# Mutating a helical minibinder against a dinitrogenase iron-molybdenum cofactor protein

The target is a dinitrogenase iron-molybdenum cofactor protein, or possibly one domain of it, and the binder is a helical miniprotein of 79 residues.

Target sequence: MMRKRIAIPTQGTAGLDDQVEEHFGRAKHYTLIDVEDGKIVKTEVLDVPYAEHDPGDLPNWLHSQAADAVLAWGMGPRAVEFFEGLGIEVVTGAAGPVRDVVAGYINGNLKTIEWVEPEGHGQGHGHHH

Starting binder: PETLREFFSRRQSQEAYNQALGIFRRLERDGPEGPRALRERTSRFALRRYRRTLRALIEFYREQGLEEYAEILERVFFQ

Here is the predicted structure of the unmutated complex.
């Protein structure tokens, strides 16, 4: 199967002409792009259906939209776990114009930022509320 | 015949409906390859959490007379 549906959080509703929303959890729109044989074959902009949401809500919703991958600037490890648990690939390092991010993904040139735990583990903030 | 939404509203949570809808849409979009690809990407642990949803979706297809789709899901997820 060469077909893939990519979900990108976007700042507005301009689709491929929009910008990636770098604040993954605050995005109010997603642009979904179907890619087949290295070509964009469909683009759709959806509104996030929640005013507020729990950590699993966005991943479950994107699964319901048949998303195969989410491309975002950054994502916490908990959100990554939710997406991967639903069989959705997570690609980080996506920023700037949506059209460029999609082109990079299609051509295999999108840089993936691997999350690396800092040495000394940052548990020094045993803060509680 | 009931829609998927109506079927799930009587039996299941919103989360279960969203899970079923995702599988339903992949089957409609990609034929049998959609569920197969999803199964390959989804951990066995996560798939155990969806067993009730999968059984409900299979029942839905059988009630619609879509036995072939029900059999595809049986083979992909329970074989």

The site spans two target helices and their adjoining loops. One carries Asn60, His63, Ser64 and Gln65 and leads into Ala66, Ala67 and Asp68; the other ends in Gly85 and Leu86, followed by Gly87.

All structures and effects here are computed, and none has experimental confirmation. Each design is made from, and compared with, the best so far, called the baseline. Below, residues belong to the binder unless assigned to the target.

## A46I

Ala46, in helix 4, rests against target Gly85. The predicted consequence of A46I is a gain in binding, and it becomes the baseline. Ile46 meets the same glycine; its larger side chain probably covers the exposed backbone there more fully.

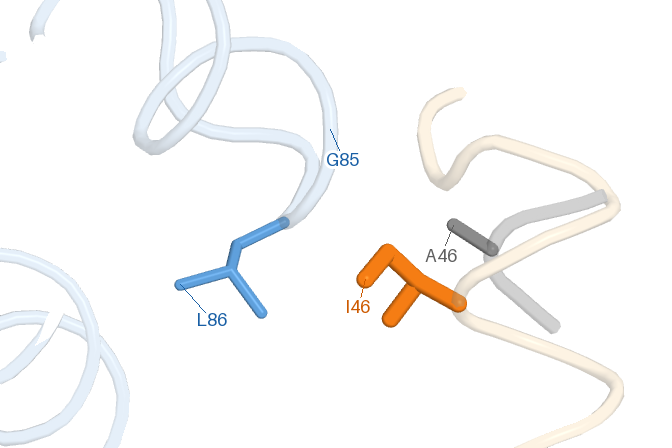
A46I beside target Gly85 and Leu86, with the old side chain gray, the new one orange and target residues blue. Here and below, any dashes link polar atoms that lie close in one sampled model; the text goes by what most predictions agree on, which may be fewer bonds.

## L21S

Leu21, in helix 2, lies against target Ser64. The L21S variant's modelled affinity is lower than the baseline's, so leucine stays. Ser21 still touches that serine and adds a hydrogen bond to its backbone, which apparently does not repay the lost nonpolar surface.

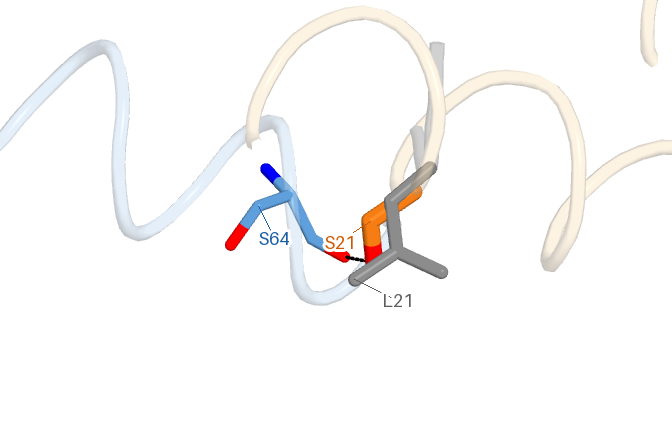
L21S beside target Ser64.

## Q19A and R26I

In helix 2, Gln19 makes a backbone hydrogen bond to target His63. Arg26 bonds to target His63 and Ala67, touches Ala66 and forms a salt bridge with Asp68. With both mutations, the binder is expected to bind far worse, and the pair is dropped. No reliable bound arrangement emerges, so contacts cannot apportion the loss.

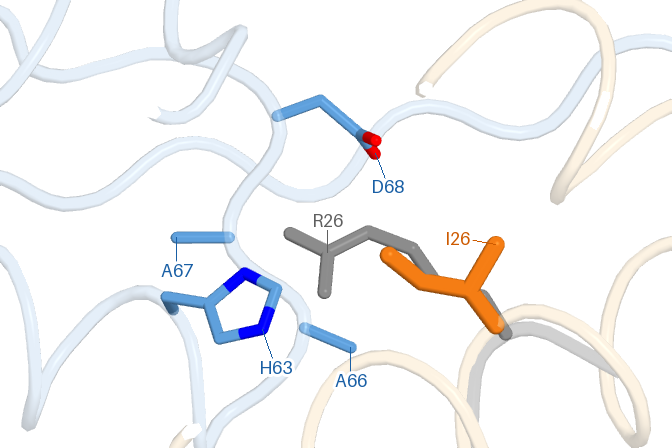
R26I beside target His63, Ala66, Ala67 and Asp68.

## G22D and I46L

Gly22, in helix 2, grazes target His63 and Ser64, while Ile46 covers target Gly85. In prediction this variant looks like a far worse binder, and the baseline stands. Its placement is uncertain. Aspartate may crowd a gap that suits glycine, although the reshaped side chain at 46 could contribute.

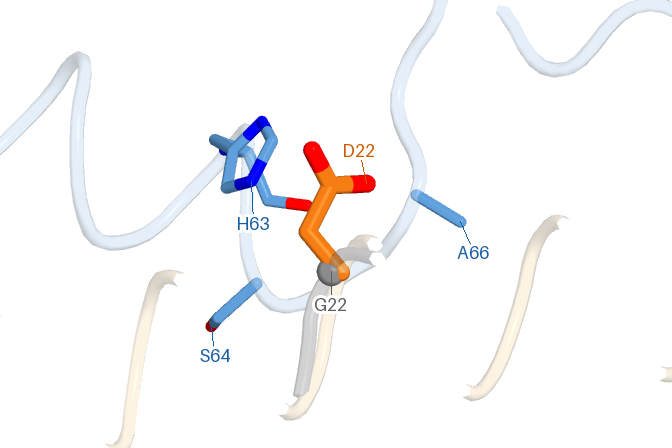
G22D, laid onto the earlier pose, beside target His63, Ser64 and Ala66.

## Q19Y

Gln19 engages target His63 through a backbone hydrogen bond. Q19Y greatly strengthens computed binding and is carried forward. Tyr19 lies against target His63 and Leu86, while Glu15 and Asn18 gain hydrogen bonds to target Asn60; Asp30 leaves target Met2. The broad aromatic ring probably helps by bridging the site's two helices.

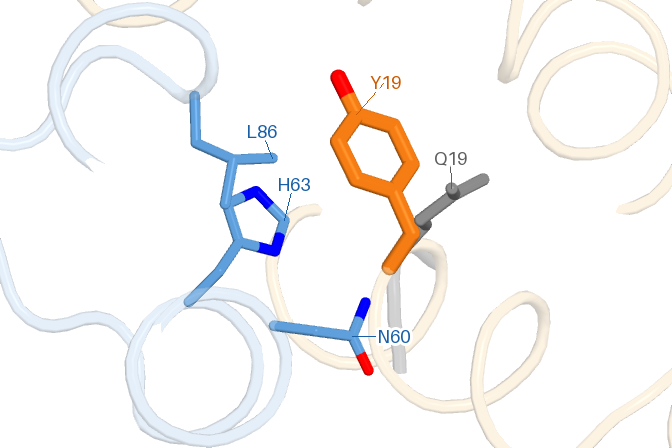
Q19Y beside target Asn60, His63 and Leu86.

## S43K

Ser43, in a loop, touches target Gly85, and their backbones share a hydrogen bond. The predicted result of S43K is a loss, so serine stays. Lys43 has no lasting contact, Arg41 leaves target Gly87 and Ile46 leaves target Gly85. Phe45 now meets target Phe82 and Gly85, suggesting a local shift that is unfavorable in this background.

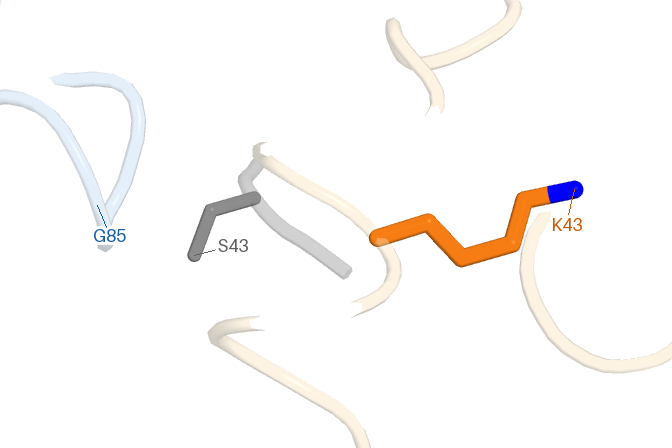
S43K beside target Gly85.

## L38F and I58A

Leu38, in helix 3, sits against target Gly87; Ile58, in helix 4, has no regular target partner. Computed affinity falls with this pair, and neither is kept. Phe38 meets target His63 instead, Ala58 remains unengaged, and Ser43 loses its packing against target Gly85. Either the bulkier ring or weaker support within the binder could be responsible.

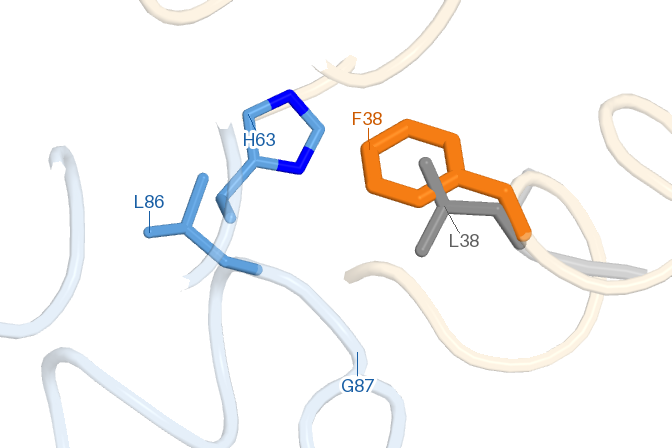
L38F beside target His63, Leu86 and Gly87.

## E15N and Y19K

Glu15, in helix 2, makes a backbone hydrogen bond to target Asn60, and Tyr19 spans target His63 and Leu86. With both replaced, the binder is predicted to bind far worse, and the baseline holds. Asn15 bonds to target Asn60, but Lys19 offers only a backbone hydrogen bond to target His63, and Asn18, Leu38 and Ser43 lose contacts. Removing the aromatic bridge is the likeliest cause, though it is not isolated.

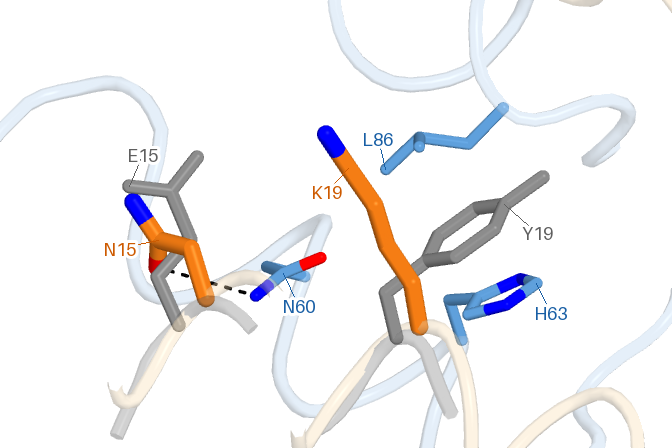
Y19K and E15N beside target Asn60, His63 and Leu86.

## N18P and R25Y

In helix 2, Asn18 bonds to target Asn60 and touches Ser64, while Arg25 bonds to target Gln65 and the Ser64 backbone. The modelled variant looks neither better nor worse and is not adopted. Both new residues merely brush the target, and Glu15 and Arg26 also lose hydrogen bonding. These polar contacts may be worth little, perhaps because water competes for them.

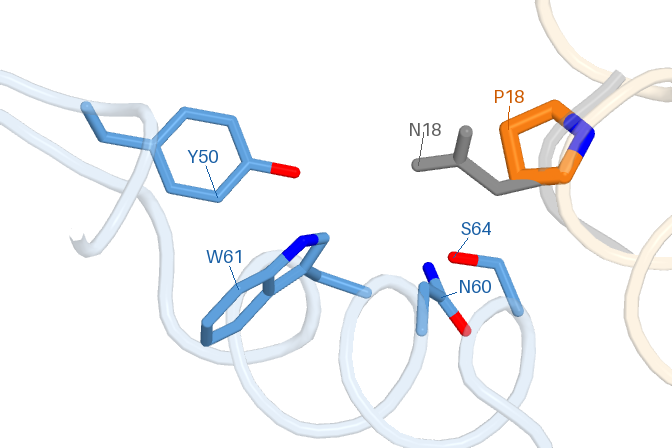
N18P beside target Tyr50, Asn60, Trp61 and Ser64.

## A37P

Ala37, in helix 3, makes no sustained target contact. A37P weakens predicted binding and is set aside. Pro37 is equally unengaged, but Arg41 and Ser43 lose their hydrogen bonds to target Gly87 and Gly85, while Phe45 and Tyr50 gain packing nearby. Proline, lacking an amide hydrogen, may distort the helix and displace what follows.

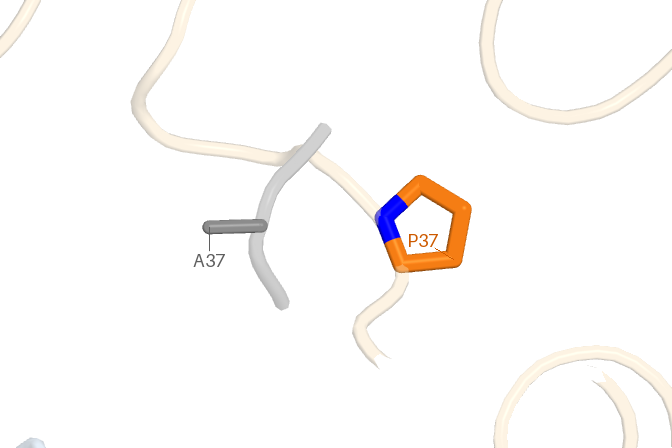
A37P, with the old binder laid onto the new pose and no target residue near enough to draw.

## R26I

Arg26 still engages target His63, Ala66, Ala67 and Asp68. R26I alone makes essentially no difference to computed binding, and arginine stays. Ile26 keeps only the contact with target Ala66, while binder Tyr50 gains a hydrogen bond to target Asn60. The salt bridge thus seems dispensable here. The earlier loss with Q19A and R26I may reflect Ala19, or a greater reliance on Arg26 before Tyr19 is present.

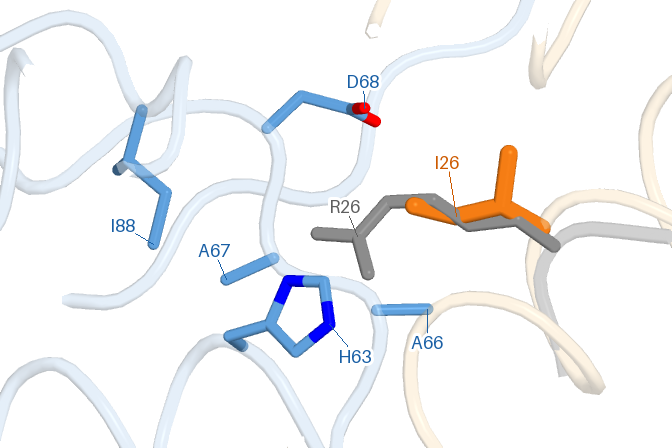
R26I beside target His63, Ala66, Ala67, Asp68 and Ile88.

## Q12F and F24Y

Neither Gln12, in a loop, nor Phe24, in helix 2, consistently touches the target. The variant's predicted affinity is higher, and both mutations join the baseline. The new residues have no steady target partner either, so contacts do not explain the gain, and neither mutation can be credited alone.

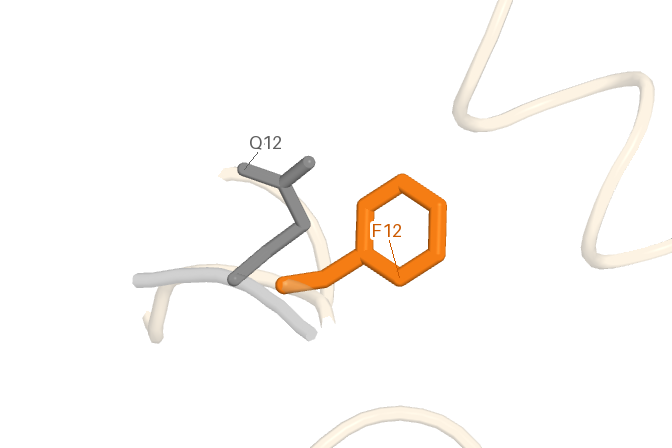
Q12F, with no target residue near enough to draw.

## G22E and R26W

Gly22 skims target His63 and Ser64, while Arg26 holds the target backbone and Asp68. With these mutations, the binder is expected to bind far worse, and both are discarded. The complex has no dependable geometry. Since position 26 tolerates isoleucine, suspicion falls on Glu22, although tryptophan's bulk could also interfere.

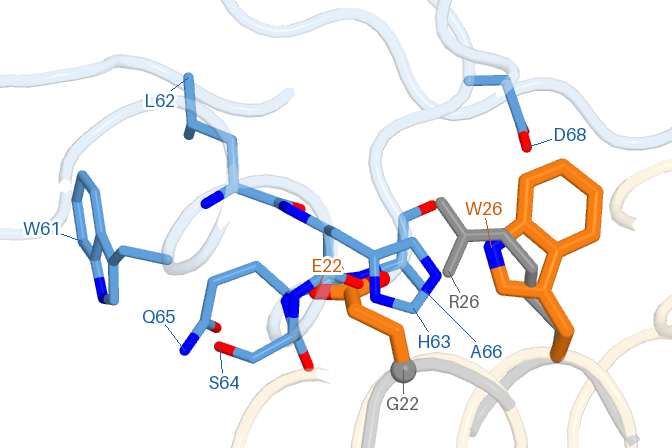
R26W and G22E, laid onto the earlier pose, beside target residues including His63, Ser64 and Asp68.

## L38Q

Leu38 contacts target Gly87. L38Q leaves modelled binding about as it is, and leucine stays. Gln38 hydrogen-bonds to target His63, which Arg26 now also presses against, while Ile46 loses a contact with target Leu86. These changes may roughly cancel.

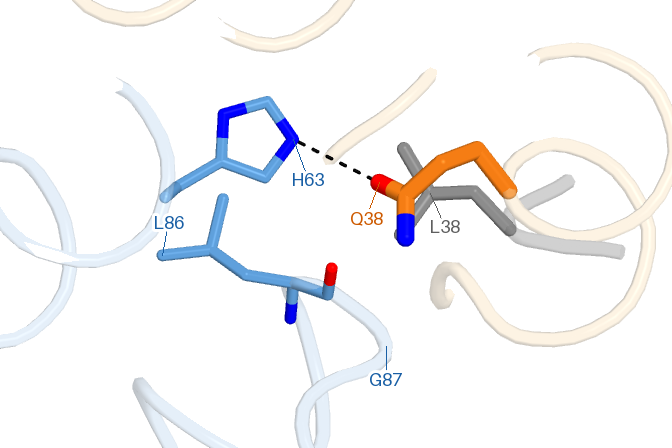
L38Q beside target His63, Leu86 and Gly87.

## S43K and I46A

Ser43 bonds to target Gly85, and Ile46 covers target Gly85 and Leu86. The pair makes no appreciable predicted difference and is not adopted. Neither new residue holds a contact, and Leu38 and Arg41 leave target Gly87. New packing by Glu15, Arg26 and Arg41, against target Asn60, His63 and Glu84 respectively, may compensate. Earlier single mutations favor serine and isoleucine, so those preferences appear to depend on context.

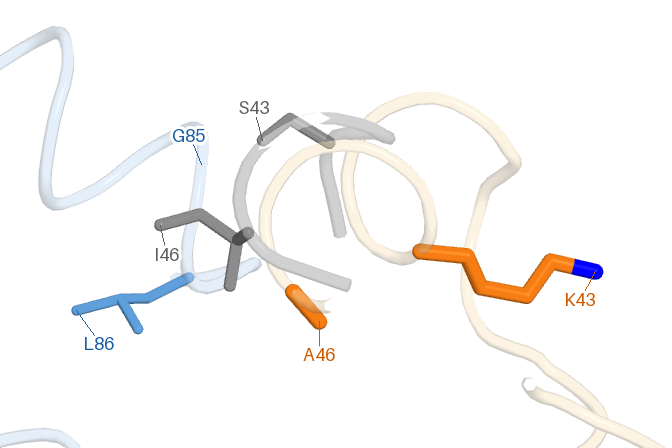
I46A and S43K beside target Gly85 and Leu86.

## N18L and G22Y

Asn18 contacts target Asn60 and Ser64, and Gly22 only just reaches target His63 and Ser64. In prediction this variant looks far worse, leaving the baseline unchanged. No trustworthy pose is found. Position 18 accepts proline in an earlier pair, so crowding by Tyr22 is the more plausible explanation.

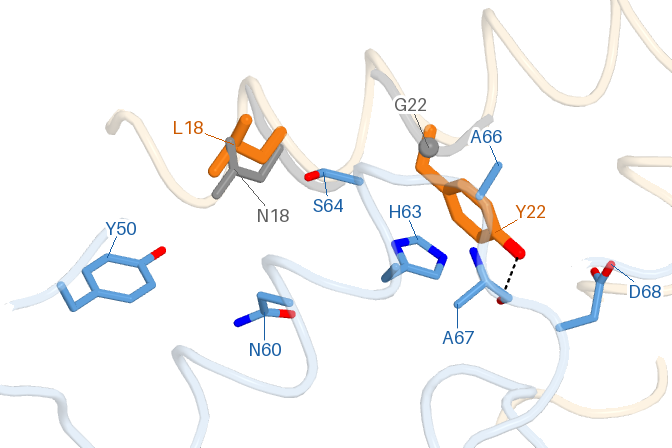
N18L and G22Y beside target residues including Asn60, His63, Ser64 and Ala66.

## What the target wants from a binder

The best design carries Q12F, Q19Y, F24Y and A46I. It is predicted to bind far better than the start, with a confidently modelled interface.

Final binder: PETLREFFSRRFSQEAYNYALGIYRRLERDGPEGPRALRERTSRFILRRYRRTLRALIEFYREQGLEEYAEILERVFFQ

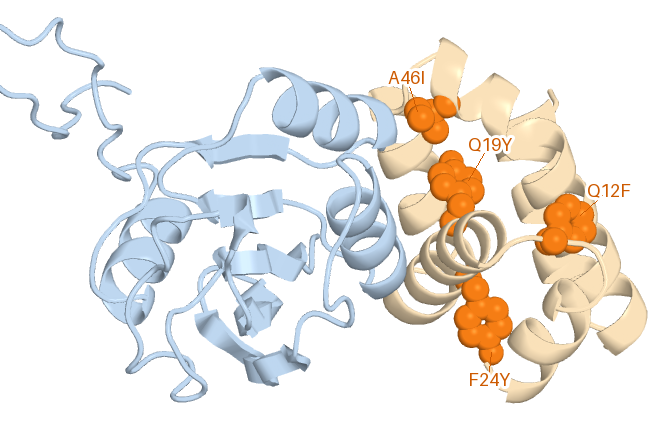
The final complex, with the target pale blue, the binder pale orange and side chains that differ from the start as orange spheres.

The predictions chiefly favor close packing: an aromatic tyrosine at 19 across target His63 and Leu86, and nonpolar leucine over serine at 21 against target Ser64. Isoleucine at 46 and serine at 43 suit the helix end around target Gly85, though replacing them together is tolerated. Phe12 and Tyr24 are favored as a pair, for unexplained reasons.

Polar contacts appear more negotiable. Arg26 and Arg29 pair with target Asp68, and Arg41 bonds to the backbone of target Gly87, but Arg26 is replaceable by isoleucine once Tyr19 is present, and the other two are untested. Positions 18, 25 and 38 also allow some change.

The predictions argue against proline at 37, the L38F and I58A pair, and giving up the ring at 19. They also favor keeping Gly22: every design with an acidic or aromatic residue there fares far worse, albeit always alongside a second mutation, suggesting that helix 2 passes too close to the target to accommodate such side chains.